# Substitutions in a Minibinder for a Chloroflexota ATP-Binding Protein

The target is an ATP-binding protein from unclassified Chloroflexota, possibly a single domain of it.

Target sequence: MRASRSSGPSAHPGHAGHAGHGGPPAPVVGTYITEVKLPAIVDYILAAKRAAGALGLVVGFSLQEIDELNIAVTQACENAIAAANEQWGRGNGQLKLLFKTQPRRLEVEVRSVPPRAVEMQQAVRPARRAEAVDYESVGVNMIRLFVDELRYHRDQQTGIMRMRMVKYLIE

Starting minibinder: MSLEEAFEILEVILKAFGNNIDESIREQILRVYKIKGFTLEYDPEKNEWILSKGRKAYVYDINTGKSRKAPSPSSLEQ

Structure prediction before any mutation:
């Protein structure tokens, strides 16, 4: 059954705002959730960026705003990978991205995810090390340039990192 | 985002590095601020960062860790 919106524009499969048609694209009319799970490995950040960019287009962000979103998502993923590597060893954790698309609003939450429960017993011993440079804070603050809301949390006991970013479509 | 908000973020970033900013990190900072639409300059002779937009500028002095307002370098031209 085709999604039948109030049918002012006769939107059809693959249709309305499609190039060459006269109708505008259908707007986002509710909250939709997309989840992506990836290895906590830098090579997989590209998949996260592609998902963020595509969902940004669904919300209606400009190319500049999508570029900004991609920078923010890349940095958030890098922070989550660093947290996962620190806590559970290189390559053992995962990334989970949760996207909420809403009218004129995109929310992205990035989390580091521990290895499976059996492996977690040996990996869940948080160890934060002091460094000369606080790269975690640097990354968080760079993201603030590109998003409208940012909330960051690192659980001291589990080492799980969560970062929630919101970008509003202004026009 | 206002120049003041962008400068507050820059201060936090630069304080986290202290005197440990290498060229690669410096280039990254310059690039992200340019993408956001600010003019950001690093003066290696004075060891200062200058963030500007329009007629206003803010300066962060790495040696002292102190900030100041300044006229934009471009606003001094006719």
């Amino acid at each position: 059954m085709r999604a039948s919106r109030s049918s002012g524009p006769s939107a059809h499969p693959g249709h309305a705002g499609h190039a060459g048609h006269g109708g505008p694209p259908a707007p986002v009319v509710g909250t939709y959730i997309t989840e992506v799970k990836l290895p906590a490995i830098v090579d997989y950040i590209l998949a996260a960026k592609r998902a963020a960019g595509a969902l940004g287009l669904v919300v209606g962000f400009s190319l500049q705003e999508i570029d900004e979103l991609n920078i923010a998502v890349t940095q958030a993923c890098e922070n989550a990978i660093a947290a996962a590597n620190e806590q559970w060893g290189r390559g053992n954790g995962q990334l989970k991205l949760l996207f909420k698309t809403q009218p004129r609003r995109l929310e992205v939450e990035v989390r580091s995810v521990p290895p499976r429960a059996v492996e977690m017993q040996q990996a869940v011993r948080p160890a934060r090390r002091a460094e000369a440079v606080d790269y975690e804070s640097v990354g968080v603050n760079m993201i603030r340039l590109f998003v409208d809301e940012l909330r960051y949390h690192r659980d001291q006991q589990t080492g799980i990192m969560r970062m929630r970013m919101v970008k509003y479509l202004i026009e | 985002m206002s120049l003041e908000e962008a400068f507050e973020i820059l201060e936090v970033i630069l304080k986290a590095f202290g005197n440990n900013i290498d060229e690669s990190i410096r280039e990254q900072i310059l690039r992200v601020y340019k993408i956001k639409g600010f003019t950001l300059e690093y003066d290696p002779e004075k060891n200062e960062w200058i963030l500007s937009k329009g007629r206003k500028a803010y300066v962060y002095d790495i040696n002292t860790g102190k900030s100041r307002k300044a006229p934009s370098p471009s606003s001094l031209e006719q």

Every structure and binding effect described here is a computed prediction, not a measurement.

1. I35T/K36H ranks far worse than the starting design, which serves as the template until a candidate improves on it. In the template, Ile35 rests against target Ile71 and Phe146, while Lys36 forms a salt bridge with target Glu68 and a hydrogen bond to the Leu145 backbone. The candidate cannot be placed reliably, perhaps because threonine offers less nonpolar surface and histidine lacks lysine's reach and dependable charge.

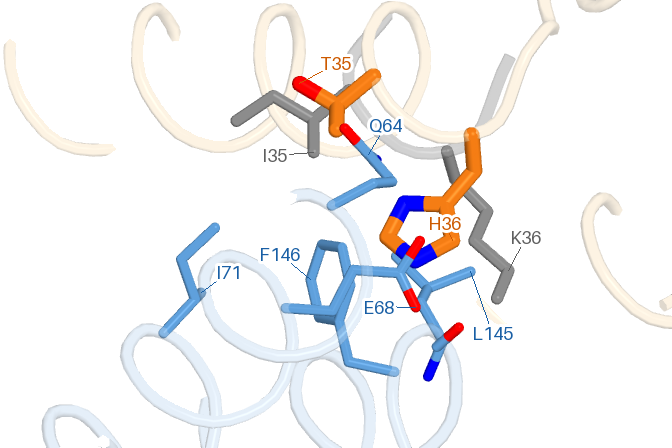
I35T/K36H is overlaid on the template's pose near target Glu68, Ile71 and Phe146, with old side chains gray, new ones orange and target residues blue. Only one of the repeated predictions is pictured each time, with dashes for its possible hydrogen bonds; the text counts only contacts that most of the models share.

2. With F17Y/V32L, predicted affinity increases, and this candidate becomes the template. Binder Tyr17 keeps phenylalanine's contacts with target Val133 and Val138 but loses Tyr135, and binder Asn20 now reaches Val133. Leu32 retains target Phe146 and exchanges Leu145 for Met142. The longer leucine may fit this hydrophobic patch better, although either substitution could be responsible.

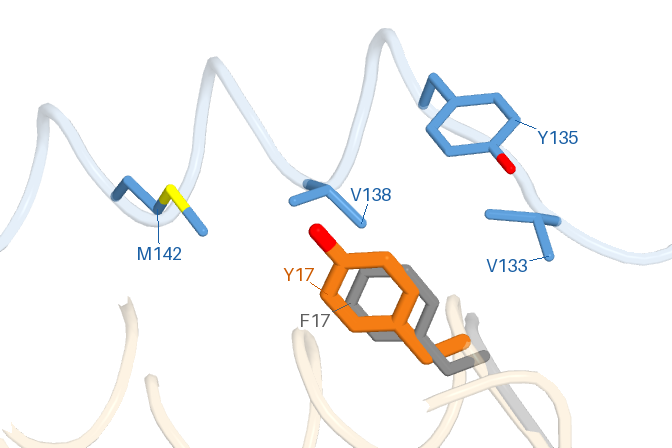
F17Y is shown with target Val133, Tyr135 and Val138.

3. M1Q/L32Y makes the modelled interaction much weaker. Binder Gln1 loses methionine's contact with target Leu145, and Tyr32 meets target Val138 and Met142, leaving Phe146. The whole binder sits differently, suggesting that the ring is too bulky for leucine's place, though the polar glutamine may contribute.

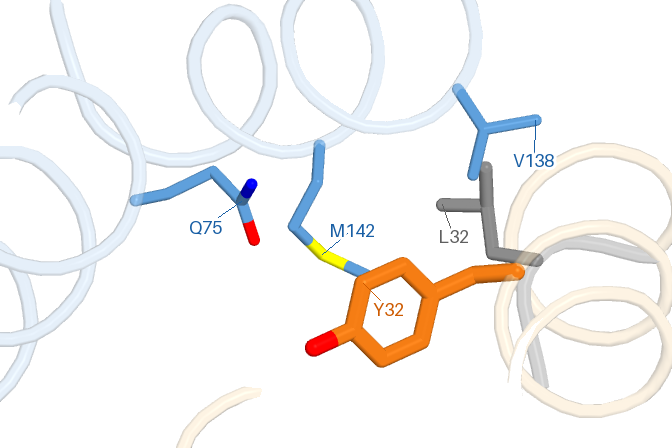
L32Y appears near target Val138 and Met142, with the template overlaid on the new pose.

4. Predicted affinity decreases sharply with A16F/Y33F. Binder Ala16 shares a backbone hydrogen bond with target Asp134, whereas Phe16 simply lies against Asp134 and Ser137. Position 33 keeps target Leu145. Binder Ile29 gains target Met142, but Ile9 and Val12 lose target Asn141, and Tyr17 loses target Val133. The ring at 16 may wedge the first helix away.

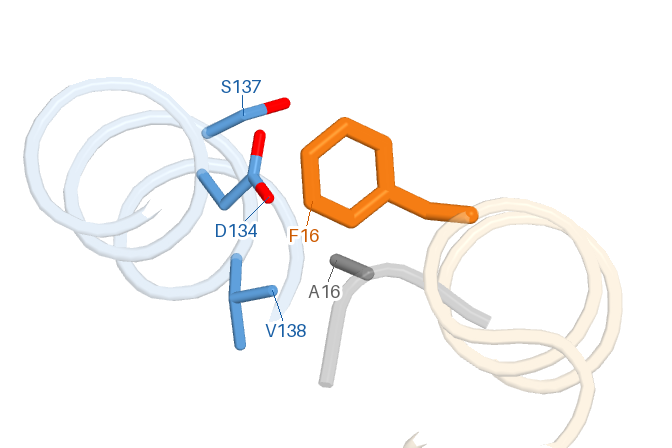
A16F is shown beside target Asp134, Ser137 and Val138.

5. I13V/I29N ranks far worse. The template's Ile13 contacts target Asn141 and Met142, while its Ile29 has no consistent target partner. No dependable binding mode emerges for the candidate. Valine may leave a gap at the interface, and asparagine may unsettle the binder's second helix.

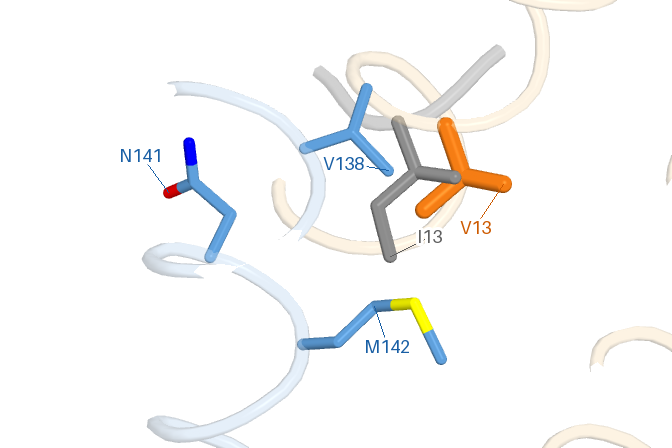
I13V is shown with target Val138, Asn141 and Met142.

6. For V12E/I13F, the modelled interaction gets weaker. Both original binder residues touch target Asn141, and neither replacement does. Glu12 instead forms a salt bridge with target Arg144, and Phe13 lies against target Val138 and Met142. Binder Ile25 gains target Tyr135, while Tyr33 replaces Gln28 against target Met142. The new charge pair apparently fails to offset the rearranged packing.

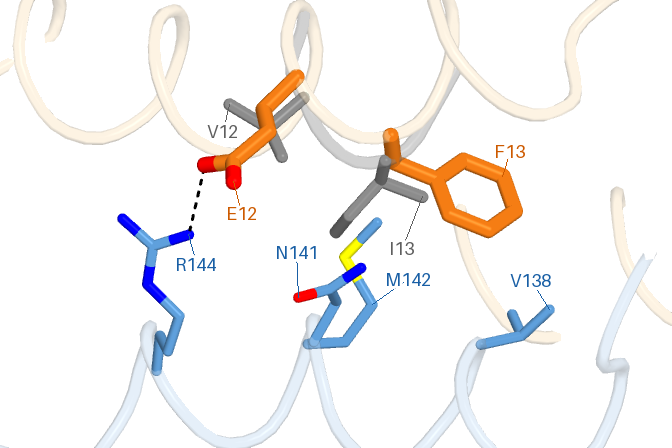
V12E/I13F appears near target Asn141, Met142 and Arg144, with the template overlaid on the new pose.

7. I9K/L32I brings a large decrease in predicted affinity. Binder Ile9 normally nestles among target Asn141, Arg144 and Leu145, and Leu32 covers target Met142 and Phe146. The candidate's placement is uncertain. Lysine would bring positive charge near Arg144, and isoleucine, which branches closer to the backbone, may not reproduce leucine's fit.

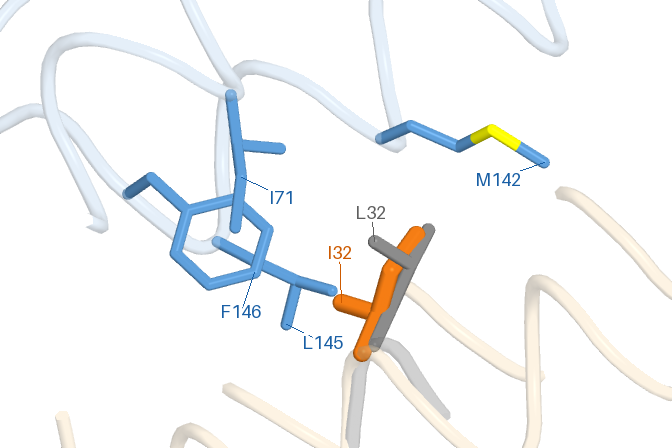
L32I is overlaid on the template's pose near target Ile71, Met142 and Phe146.

8. Y33F/I35V ranks about the same, so the template is kept. Binder Phe33 touches target Leu145 as tyrosine does. Val35 preserves the backbone hydrogen bond to target Gln64 and the contact with Ile71, and also meets Phe146. The tyrosine hydroxyl seems dispensable, which points to A16F as the likelier cause of the loss in candidate 4.

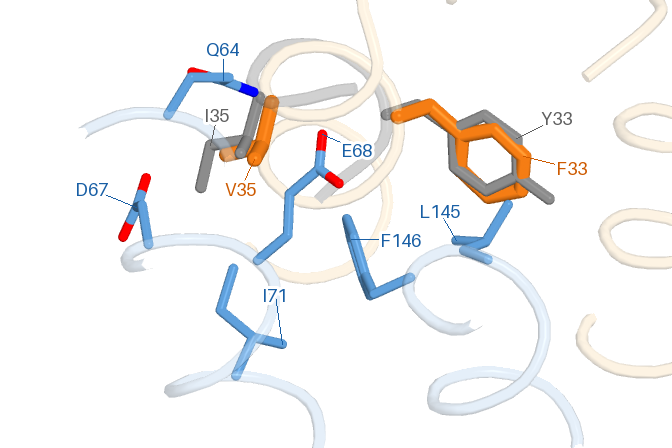
Y33F/I35V is shown with target Gln64, Ile71, Leu145 and Phe146.

9. The modelled interaction gets much weaker with A16W/Q28M. Binder Trp16 only grazes target Asp134, without alanine's backbone hydrogen bond, and Met28 loses glutamine's contact with target Met142. Binder Tyr17 and Asn20 both leave target Val133. As in candidate 4, a large ring at 16 probably prevents close approach to this target loop.

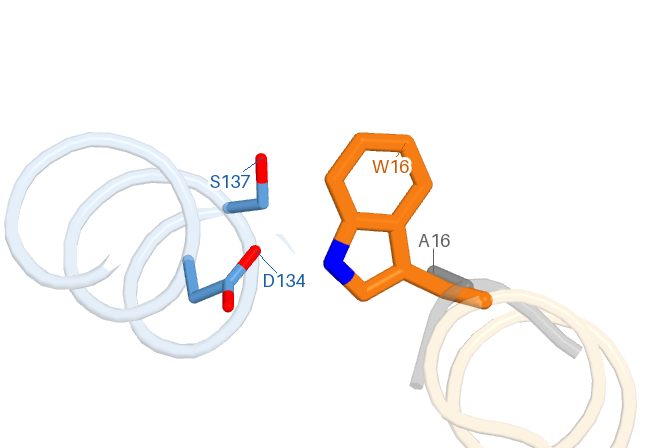
A16W appears beside target Asp134 and Ser137, with the template overlaid on the new pose.

10. M1L/I9A ranks far worse. The template's Met1 and Ile9 both lean on target Leu145, and Ile9 also reaches target Asn141 and Arg144. No reliable complex is predicted for the candidate. Alanine is probably too short to cover that surface, though M1L may share responsibility.

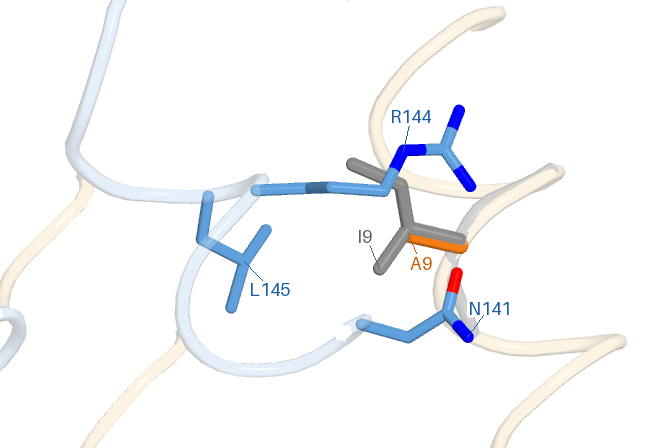
I9A is overlaid on the template's pose near target Asn141, Arg144 and Leu145.

11. With V12N/Y17L, the modelled interaction gets stronger, giving a new template that also retains Leu32. Binder Asn12 keeps valine's packing against target Asn141 and adds a hydrogen bond to it. Leu17 holds target Val138 but gives up tyrosine's contact with Val133. An amide is a plausible match for the polar Asn141, but its contribution cannot be separated from leucine's.

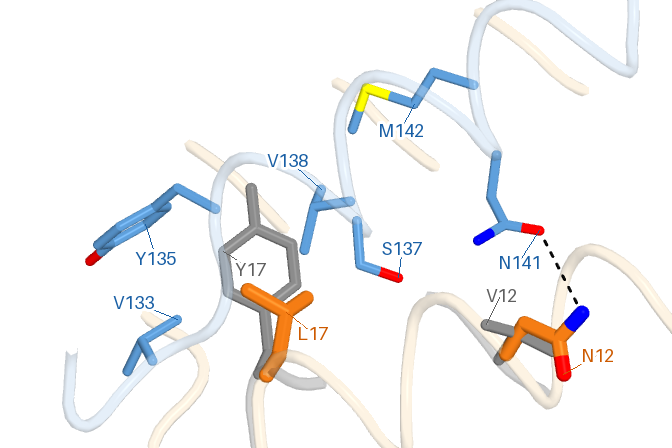
V12N/Y17L is shown with target Val133, Val138 and Asn141.

12. R31F/I50K leaves predicted affinity essentially unchanged, and neither substitution is kept. Binder position 31 lies in the second helix and position 50 in the second strand. Neither engages the target consistently before or after, which probably explains why such different chemistry matters so little.

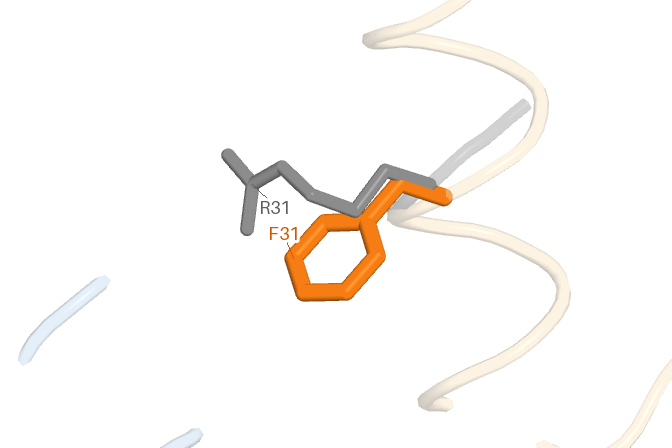
R31F is shown with no target residue near enough to draw.

13. I9K/Y33F sharply decreases predicted affinity. The binder adopts another pose, in which Lys9 abandons the target's Asn141, Arg144 and Leu145 for a hydrogen bond to Gln75 and a salt bridge with Glu78. Position 33 loses target Leu145. Because Y33F is tolerated in candidate 8, the charge replacing Ile9 is the more likely cause.

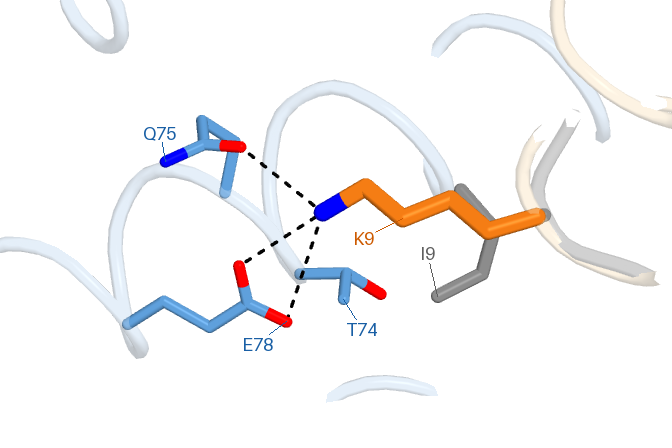
I9K appears near target Gln75 and Glu78, with the template overlaid on the new pose.

14. L17R/I29V ranks worse. Where binder Leu17 sits against target Val138, arginine only skims Glu131, Asp134, Tyr135 and Val138. Position 29 brushes target Met142 either way. Binder Ile13 shifts from target Met142 to Val138, Ile25 gains target Tyr135, and Gln28 hydrogen-bonds to target Gln75, but Asn12 loses target Asn141. Despite the nearby acidic residues, this site seems to prefer hydrophobic packing.

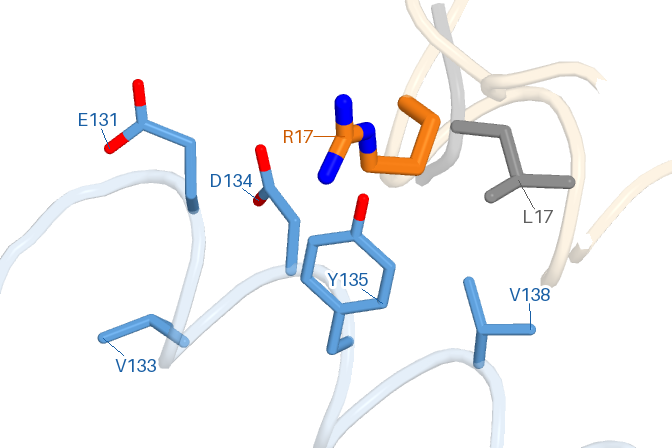
L17R is shown with target Glu131, Asp134, Tyr135 and Val138.

15. I9A/I13V makes the modelled interaction far weaker. The template's Ile9 and Ile13 together cover target Asn141, Met142, Arg144 and Leu145. With both shortened, the binder finds no well-defined position, plausibly because its first helix buries too little surface. This agrees with candidates 5 and 10, although neither substitution is tested alone.

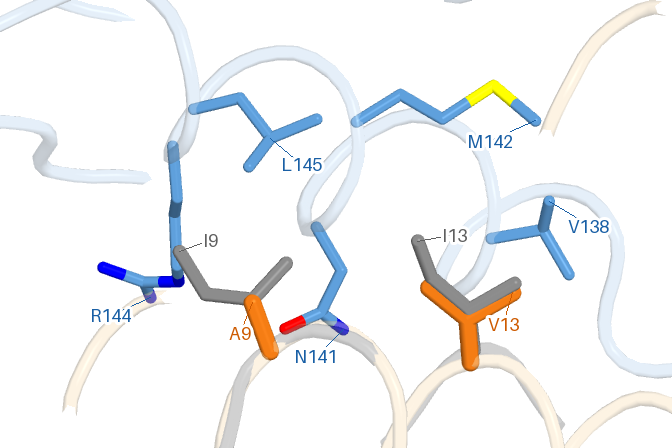
I9A/I13V is overlaid on the template's pose near target Asn141, Met142 and Leu145.

16. Predicted affinity decreases greatly with I13V/K36H. Binder Ile13 normally meets target Asn141 and Met142, while Lys36 pairs with target Glu68 and lies along Leu145 and Phe146. The candidate's structure on the target is too uncertain to assign contacts. Histidine might ease repulsion from target Lys167, but any relief appears outweighed by lost packing and charge pairing.

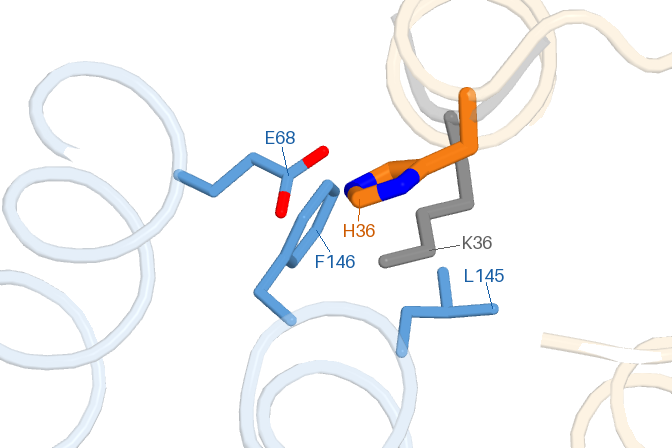
K36H is overlaid on the template's pose near target Glu68, Leu145 and Phe146.

The best design overall is candidate 11, which carries V12N/F17L/V32L relative to the start. It ranks far better than the starting design, and its interface is predicted with confidence.

Final sequence: MSLEEAFEILENILKALGNNIDESIREQILRLYKIKGFTLEYDPEKNEWILSKGRKAYVYDINTGKSRKAPSPSSLEQ

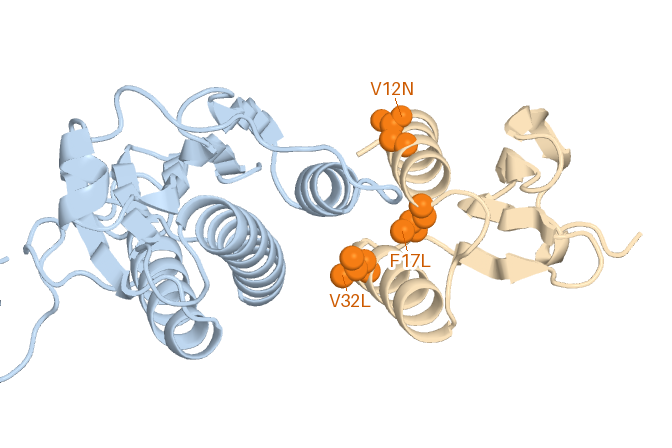
The final complex shows the target in pale blue and the binder in pale orange, with the V12N/F17L/V32L side chains as orange spheres.

The predictions favor a binder whose first two helices cover the target's Val138, Met142, Leu145, Phe146 and Ile71 with medium-sized aliphatic side chains: isoleucine at binder positions 9 and 13, leucine at 17 and 32, and isoleucine or valine at 35. Binder Met1, Gln28 and either tyrosine or phenylalanine at 33 complete the packing. The favored polar contacts join binder Asn12 to target Asn141, the backbone of a small Ala16 to target Asp134, the backbone at 35 to target Gln64, and a long, positive Lys36 to target Glu68.

Because the substitutions come in pairs, the preference at each position is an inference. On that basis, the predictions disfavor shortening or charging binder position 9, shrinking or enlarging 13, and placing bulky rings at 16 or 32, arginine at 17 or histidine at 36. They also disfavor new salt bridges that come at the expense of existing packing.